# Mutating a nanobody against a Kocuria DUF6953 family protein

Target, a DUF6953 family protein from Kocuria: MTTAQTVAEWLIDRIRAEETLYLEEAVYLIEYEFGSEWVYDDINNSPAIQRSVLDVFRTLHGGAIQWDNAERCWTDSPRRP

Starting nanobody, numbered sequentially along its chain: QVQLQESGGGLVQPGGSLRLSCAASGFLGIFAAVGWFRQAPGKEREFVAASNLKRGTTNYADSVKGRFTISTDNAKNTVYLQMNSLNSGDTAVYYCAAGFNRSAPGPREKEYKYWGQGTQVTVSS

Structure prediction before any mutation:
Amino acid sequence: MTTAQTVAEWLIDRIRAEETLYLEEAVYLIEYEFGSEWVYDDINNSPAIQRSVLDVFRTLHGGAIQWDNAERCWTDSPRRP
Amino acid sequence: QVQLQESGGGLVQPGGSLRLSCAASGFLGIFAAVGWFRQAPGKEREFVAASNLKRGTTNYADSVKGRFTISTDNAKNTVYLQMNSLNSGDTAVYYCAAGFNRSAPGPREKEYKYWGQGTQVTVSS
Repeated sequence: MTTAQTVAEWLIDRIRAEETLYLEEAVYLIEYEFGSEWVYDDINNSPAIQRSVLDVFRTLHGGAIQWDNAERCWTDSPRRP
Repeated sequence: QVQLQESGGGLVQPGGSLRLSCAASGFLGIFAAVGWFRQAPGKEREFVAASNLKRGTTNYADSVKGRFTISTDNAKNTVYLQMNSLNSGDTAVYYCAAGFNRSAPGPREKEYKYWGQGTQVTVSS
């Protein structure tokens, strides 16, 4: 049974295994592994992951995973001021 | 899961033409960028051409501008490289590459996540 928790845990594990994971790559992989209900094209036709997944994802990693806006990817490298 | 497979390489005389094909095992449309690189014996792999599939822009190495054309056929999940006016400096293994960078198609290998196995192009008399 697939839940937002399941998808979020998979996403964290994939980022940690690959060090860097691009958003569009993640969208493709999530659709492939879990189905289209977990992804969508936003109002700007950009690929996106369902908010329920992202909410759980952010809670689970607690800031350990960083978003790179310029490269549109996640990295497993905590940012510290 | 995503696999890229090149074909169409071979032996050709100077001044000749070849068209390389790169078949994607998944839907080509998932990629933001597709490109071609090449590696001659004893040299580093170098950028040849790339296309941004979301923006429709292209980028070519100076050494191939005007002679090579990158294109795609989304219905066939295939990327092409038309190579005209070939010379001995074009002899190399050619690699197809694809990635998710949404910026203008760039020449850097790190922008491309998936790579084919390569196809040999040899230009000789």

All structures here were predicted, and every verdict on binding was computed from them rather than measured.

## 1. F100H

F100, in the nanobody's CDR3, was mutated to histidine. It had no assignable contacts, because the starting design could not be placed reliably on the target.

F100H appeared to impair predicted binding. The variant's position was also uncertain, so no contact explained the drop. The starting sequence remained the working design.

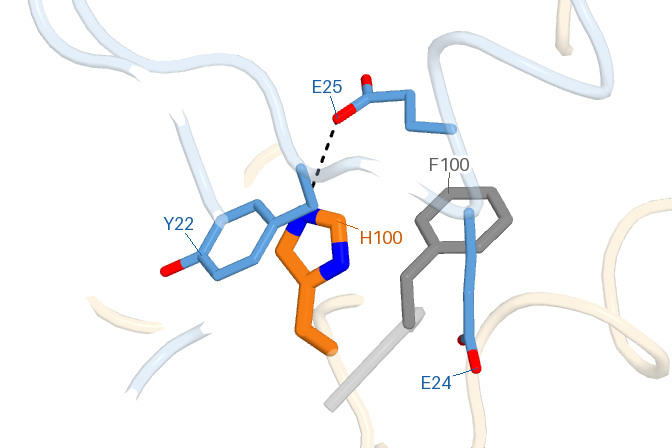
F100H near target Y22, E24 and E25, with the old side chain in gray, the new one in orange and target residues in blue. Each close-up shows one of several predicted models, with close polar atoms joined by dashes; some don't hold up in repeat predictions, and the text doesn't count them.

## 2. G26Y/A33I

Two small CDR1 residues, G26 and A33, were enlarged together. Neither had known partners on the target.

The variant's predicted affinity was higher than that of the starting design, and it became the working design. The nanobody now had a defined position, with its Y26 lying against target Y28 and hydrogen bonding to target E31. I33 made no consistent contact. An aromatic anchor in place of glycine was a plausible cause, although I33 could have helped by shaping the loop.

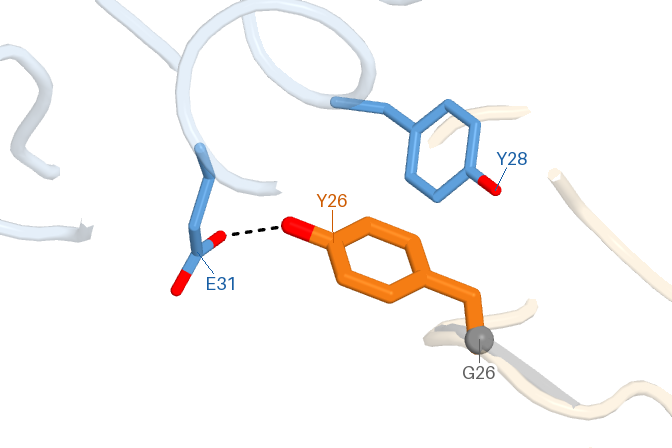
G26Y with target Y28 and E31, the old binder laid onto the new pose.

## 3. F100N

In the working design, the ring of F100 rested on target Y22, E24 and E25. It was replaced with the smaller, polar asparagine.

Swapped in, F100N sharply impaired modelled binding and was dropped. The complex no longer had a dependable arrangement. Asparagine probably offered too little surface to cover the target's tyrosine and the aliphatic stems of its two glutamates.

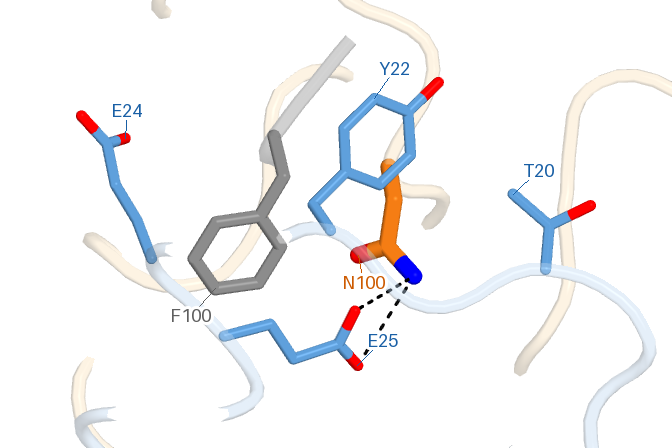
F100N with target T20, Y22, E24 and E25.

## 4. F100H/R102K

Histidine at 100 was paired with lysine at 102, also in CDR3. F100 had covered target Y22, E24 and E25. R102 had formed a salt bridge with target E24 and leaned on target E71 and R72, close to the latter's positive charge.

F100H/R102K appeared to weaken predicted binding greatly and was not kept. Although both mutations were conservative, the nanobody lost its defined position, and the loss could not be assigned to either one.

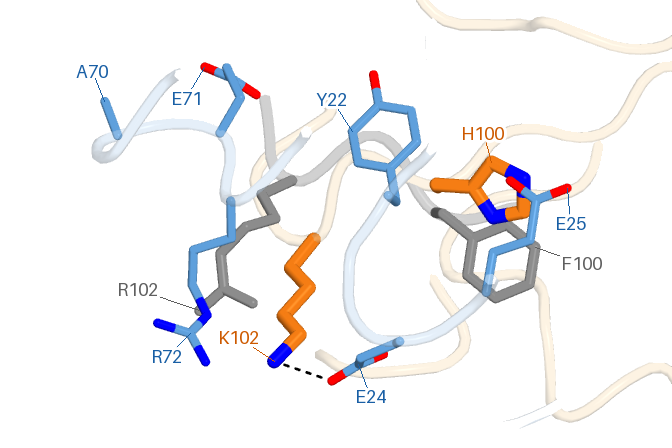
F100H/R102K with target Y22, E24, E25, A70, E71 and R72.

## 5. I30W/F100H/N101K

This variant changed CDR1 and CDR3 at once. I30 had touched target Y28, F100 had rested on target Y22, E24 and E25, and N101 had only grazed target Y22 and E71.

Its computed affinity was higher than the working design's, and all three mutations were carried forward. W30 spread across target E24, E25 and Y28 and hydrogen bonded to the E24 backbone. H100 stayed against target Y22 and E25, while K101 remained peripheral. Nanobody S103 gained a backbone hydrogen bond to target E71, whereas the bonds from the V2 backbone to target Y28 and from Y26 to target E31 disappeared.

Tryptophan's broad ring and NH donor seemed well suited to this helix, but the gain could only be credited to the set.

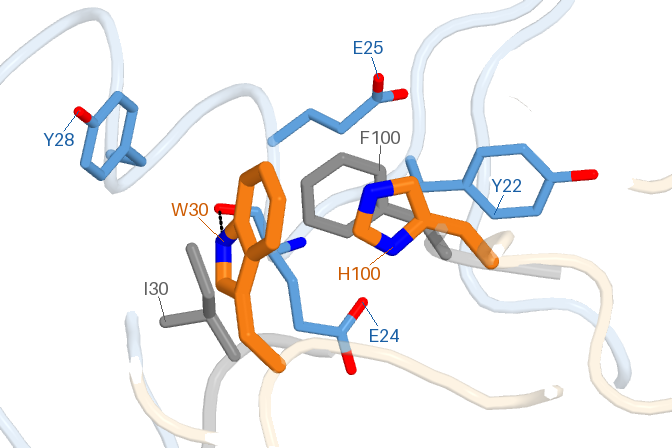
I30W and F100H with target Y22, E24, E25 and Y28.

## 6. Y26F/R102M/K113P

Three contacting residues were replaced. Y26 had lain against target Y28. R102 had paired with target E24, touched target E71 and R72, and hydrogen bonded through its backbone to E71. K113, in CDR3, had formed salt bridges with target E18 and E25.

Together, the changes severely impaired predicted binding and were discarded. No reliable complex emerged. The variant had lost a hydroxyl and two positive charges facing an acidic surface, and proline may have distorted the loop, so several causes were possible.

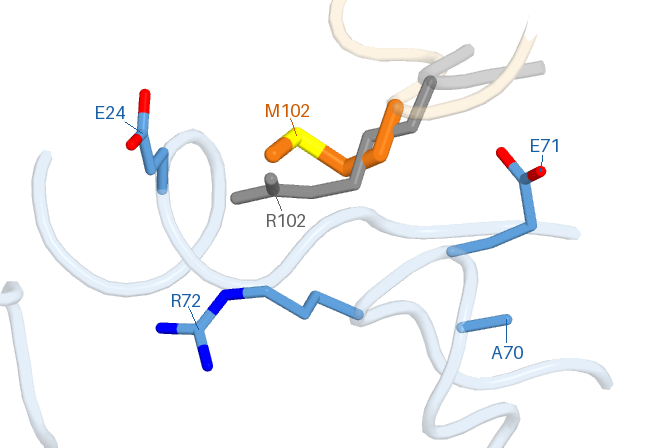
R102M with target E24, A70, E71 and R72.

## 7. E111D

E111, a CDR3 residue with no lasting target contact, was shortened by one methylene while keeping its charge.

E111D appeared to improve modelled binding and joined the working design. D111 did not engage the target either, so the contacts did not explain the gain. An effect on loop conformation was conceivable.

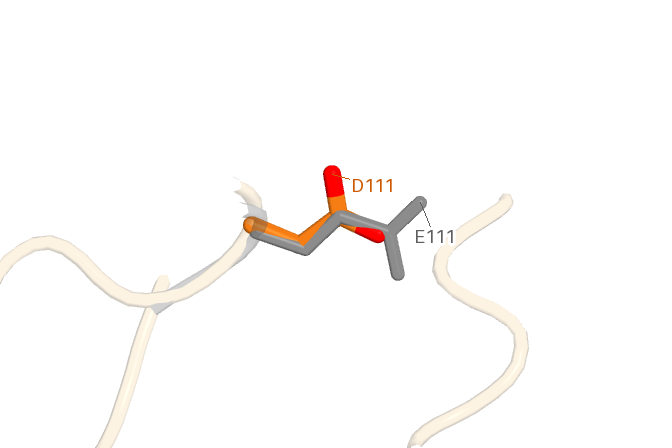
E111D, with no target residue close enough to be drawn.

## 8. K113S

K113, which bridged target E18 and E25, was mutated on its own to serine.

The variant's predicted affinity was lower than that of the working design, so lysine stayed. S113 made no regular contact, although nanobody K101 settled against target Y22. Serine was presumably too short to reach the two glutamates, and it had no charge to complement them.

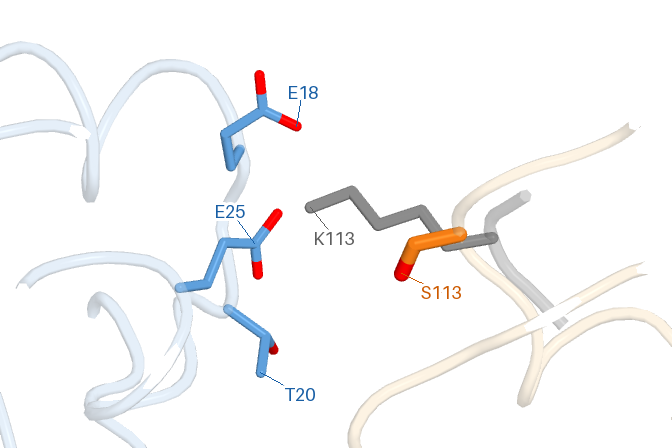
K113S with target E18, T20 and E25.

## 9. K101Y

K101 sat at the edge of the interface, just brushing target Y22 and E71. It was replaced with tyrosine.

Introduced into the working design, K101Y heavily impaired computed binding and was set aside. The nanobody could no longer be placed with confidence. Lysine's faint contacts did not account for so large a loss, though a bulky ring might have disturbed the loop between H100 and R102.

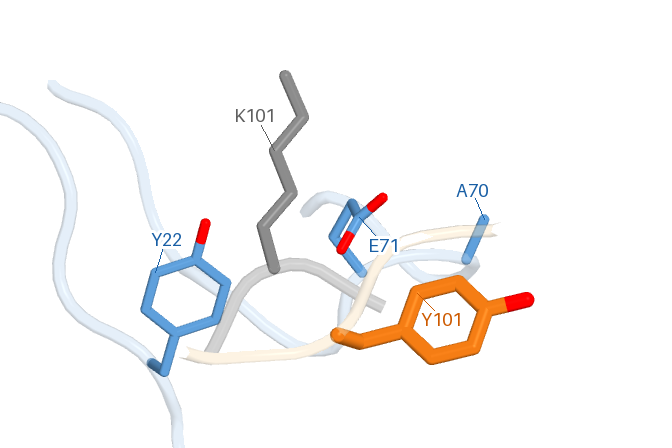
K101Y with target Y22, A70 and E71, the variant laid onto the earlier design's pose.

## 10. K101I

The same lysine, with its light contacts to target Y22 and E71, was changed to the branched, hydrophobic isoleucine.

K101I appeared to impair predicted binding severely, and K101 was retained. The nanobody docked differently, with I101 on target Y22, E24 and E25, roughly the patch H100 had occupied. A hydrophobic side chain here may have competed for that patch, gaining contacts of its own at the expense of the wider interface.

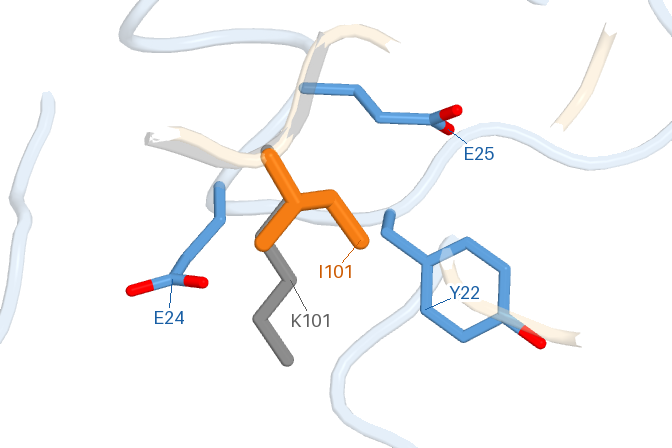
K101I with target Y22, E24 and E25, the old binder laid onto the new pose.

## 11. Y26L/Y114N

Two nanobody tyrosines were replaced. Y26 had rested on target Y28, and Y114, at the end of CDR3, had hydrogen bonded to target E25.

Modelled affinity was far below that of the working design, which was left unchanged. The variant had no well-defined binding position. Leucine lacked a flat ring to lay against target Y28 and asparagine may have fallen short of target E25, but the two effects could not be separated.

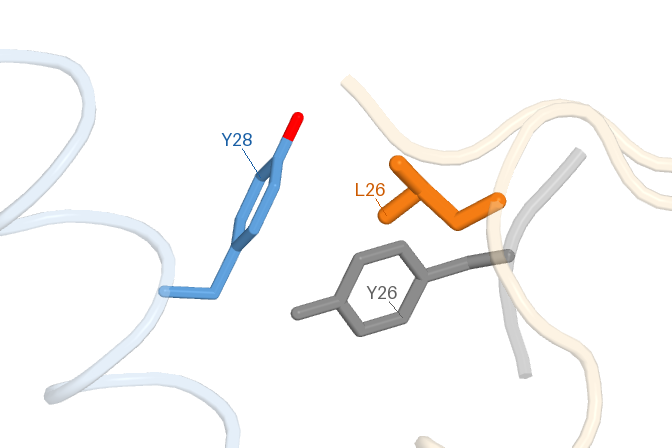
Y26L with target Y28.

## 12. H100F/K101R

H100, which lay on target Y22 and E25, was returned to phenylalanine. K101, marginally touching target Y22 and E71, became arginine.

Swapped in together, these mutations greatly reduced predicted binding and were not adopted. F100 covered target Y22, E24 and E25, and R101 leaned on target Y22. However, nanobody W30 lost its hydrogen bond to the target's E24 backbone and its contact with E25. The CDR3 changes seemed to have loosened the hold of CDR1.

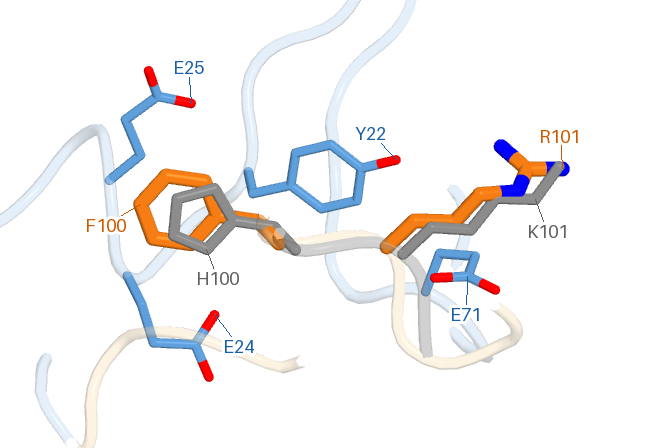
H100F/K101R with target Y22, E24, E25 and E71.

## 13. Y26L/H100I/R102Q

This variant removed two rings and a charge. Y26 had contacted target Y28, and H100 target Y22 and E25. R102 had formed the salt bridge to target E24 while lying along target E71 and R72.

The combination appeared to cause a large loss of predicted binding and was dropped. No dependable complex remained to inspect. Glutamine could not preserve the salt bridge, but the loss of either ring might have mattered as much.

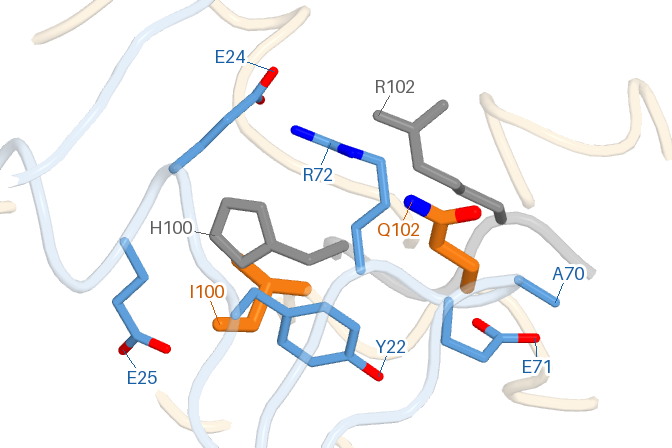
H100I and R102Q with target Y22, E24, E25, A70, E71 and R72.

## 14. W30R/H100F

W30 had spanned target E24, E25 and Y28 and bonded to the E24 backbone. It was mutated to arginine, while H100, on target Y22 and E25, reverted to phenylalanine.

Computed affinity was lower than the working design's, and neither mutation was kept. R30 left the helix to form a salt bridge with target D41 and touch target P47. F100 covered target Y22, E24 and E25, and K101 moved against Y22. The new ion pair may not have repaid the lost tryptophan contacts, although F100 could also have caused the decline.

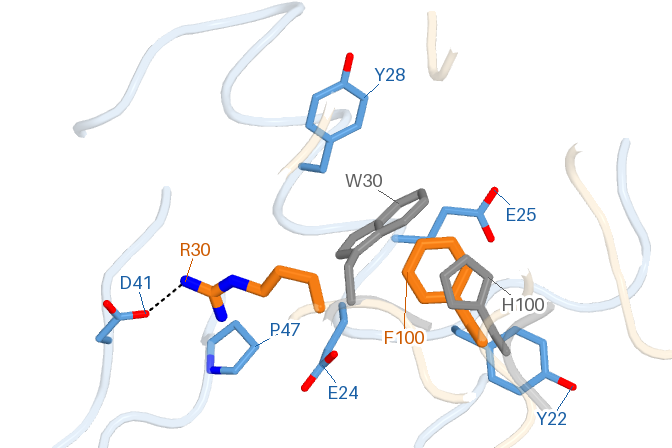
W30R/H100F with target Y22, E24, E25, Y28, D41 and P47.

## 15. H100K

H100, resting on target Y22 and E25, was replaced with lysine, placing a full positive charge near the target's glutamates.

In the working design, H100K impaired modelled binding, so histidine stayed. K100 kept both contacts and formed a salt bridge with target E24, and K113 gained a hydrogen bond to the target's T20 backbone. Meanwhile R102 lost its own bridge to E24, and W30 lost both its bond to the E24 backbone and its contact with target Y28. Lysine seemed to have taken over a glutamate that already had partners.

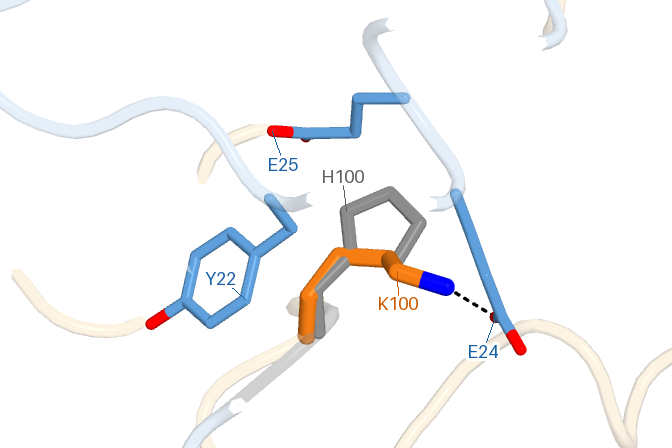
H100K with target Y22, E24 and E25.

## 16. H100F

Phenylalanine was restored at position 100 with no other change. H100 had contacted target Y22 and E25.

H100F appeared to impair predicted binding and was not carried forward. F100 reached target Y22, E24 and E25, and Y26 gained a hydrogen bond to the target's E24 backbone. W30 lost its own bond to that backbone, left target E25 and Y28, and shifted to target P47.

The smaller histidine probably left room for W30 on the helix. That would fit its being favored here, although variants 1 and 4, which lacked W30, had fared worse with it. The similar shift in variant 12 also pointed to F100, while the steeper loss there suggested an added cost from R101.

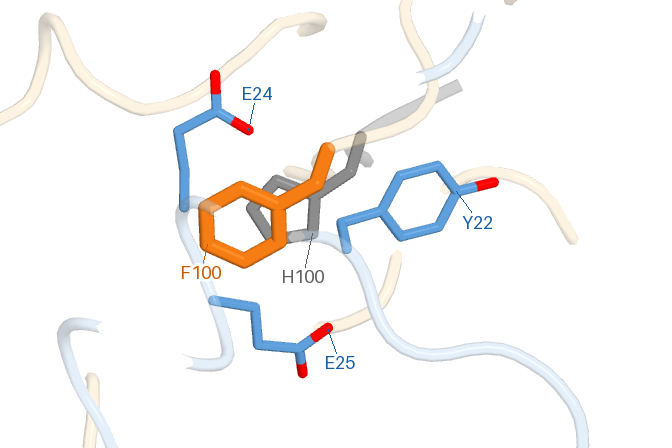
H100F with target Y22, E24 and E25.

## 17. Y26F

Y26, lying against target Y28, was changed to phenylalanine, removing only its hydroxyl.

Predicted affinity fell far below that of the working design, and tyrosine was retained. The nanobody's placement became unreliable. The contacts did not explain this, since Y26 had shown no hydrogen bond to the target in the working design. Variants 6, 11 and 13 had also replaced Y26, so their losses were weak evidence against their other mutations.

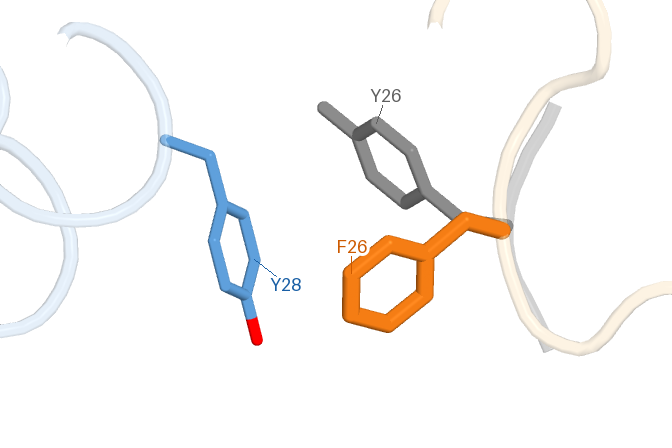
Y26F with target Y28.

## 18. R102K

R102 was mutated to lysine alone. It had formed a salt bridge with target E24 and a backbone hydrogen bond to target E71, while touching both E71 and the like-charged target R72.

Swapped in, R102K boosted predicted binding and was kept. K102 preserved the salt bridge and the E71 contacts, added a hydrogen bond to the E71 backbone, and no longer crowded R72. H100 now touched target E24 and hydrogen bonded to it.

The slimmer lysine probably satisfied the glutamate with less repulsion from the target's arginine. The same mutation had been part of the much weaker variant 4, which lacked W30, K101 and D111, so its benefit may have depended on that background.

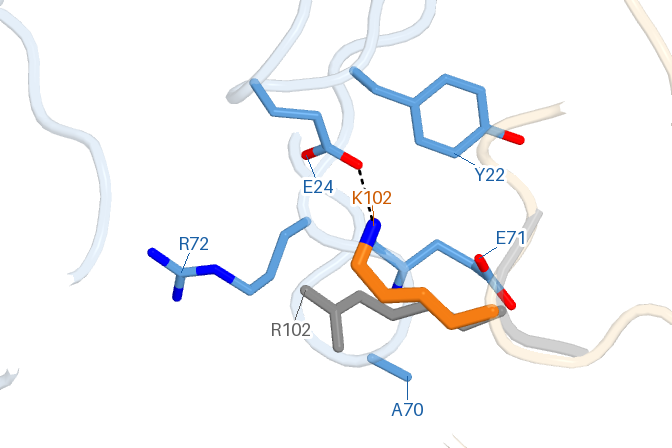
R102K with target Y22, E24, A70, E71 and R72.

## The final design

Variant 18 was the best overall, carrying G26Y/I30W/A33I/F100H/N101K/R102K/E111D. Its interface was modelled with confidence, and its predicted binding was far better than that of the starting nanobody.

Final sequence: QVQLQESGGGLVQPGGSLRLSCAASYFLGWFAIVGWFRQAPGKEREFVAASNLKRGTTNYADSVKGRFTISTDNAKNTVYLQMNSLNSGDTAVYYCAAGHKKSAPGPREKDYKYWGQGTQVTVSS

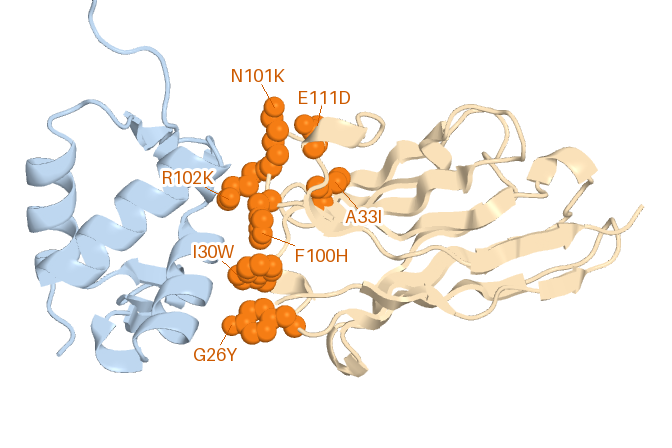
The final complex, with the target in pale blue, the binder in pale orange and side chains that differ from the start as orange spheres.

## What this target wants

The predictions favored aromatic cover for the target's Y22 and Y28, with positive charges and hydrogen bond donors spread among its E18, E24, E25 and E71. At the Y28 end, nanobody V2, Y26 and W30 shared the packing. Position 26 favored tyrosine, with even phenylalanine falling far short. Tryptophan at 30 reached along the helix and bonded to the target's E24 backbone, and with it present, histidine suited position 100 better than phenylalanine or lysine.

Elsewhere in CDR3, the models favored lysine at 102, to pair with target E24 while avoiding target R72, and lysine at 113, to span target E18 and E25. Nanobody S103 hydrogen bonded to target E71 and Y114 to target E25, though neither was tested alone. K101 and D111 were preferred to the alternatives tried against them alone, despite little or no contact.

The predictions argued against removing the hydroxyl at 26 or the charge at 113, and against tyrosine, isoleucine and probably arginine at 101. They also disfavored mutations that gained a local contact while displacing W30 or taking target E24 from an existing partner.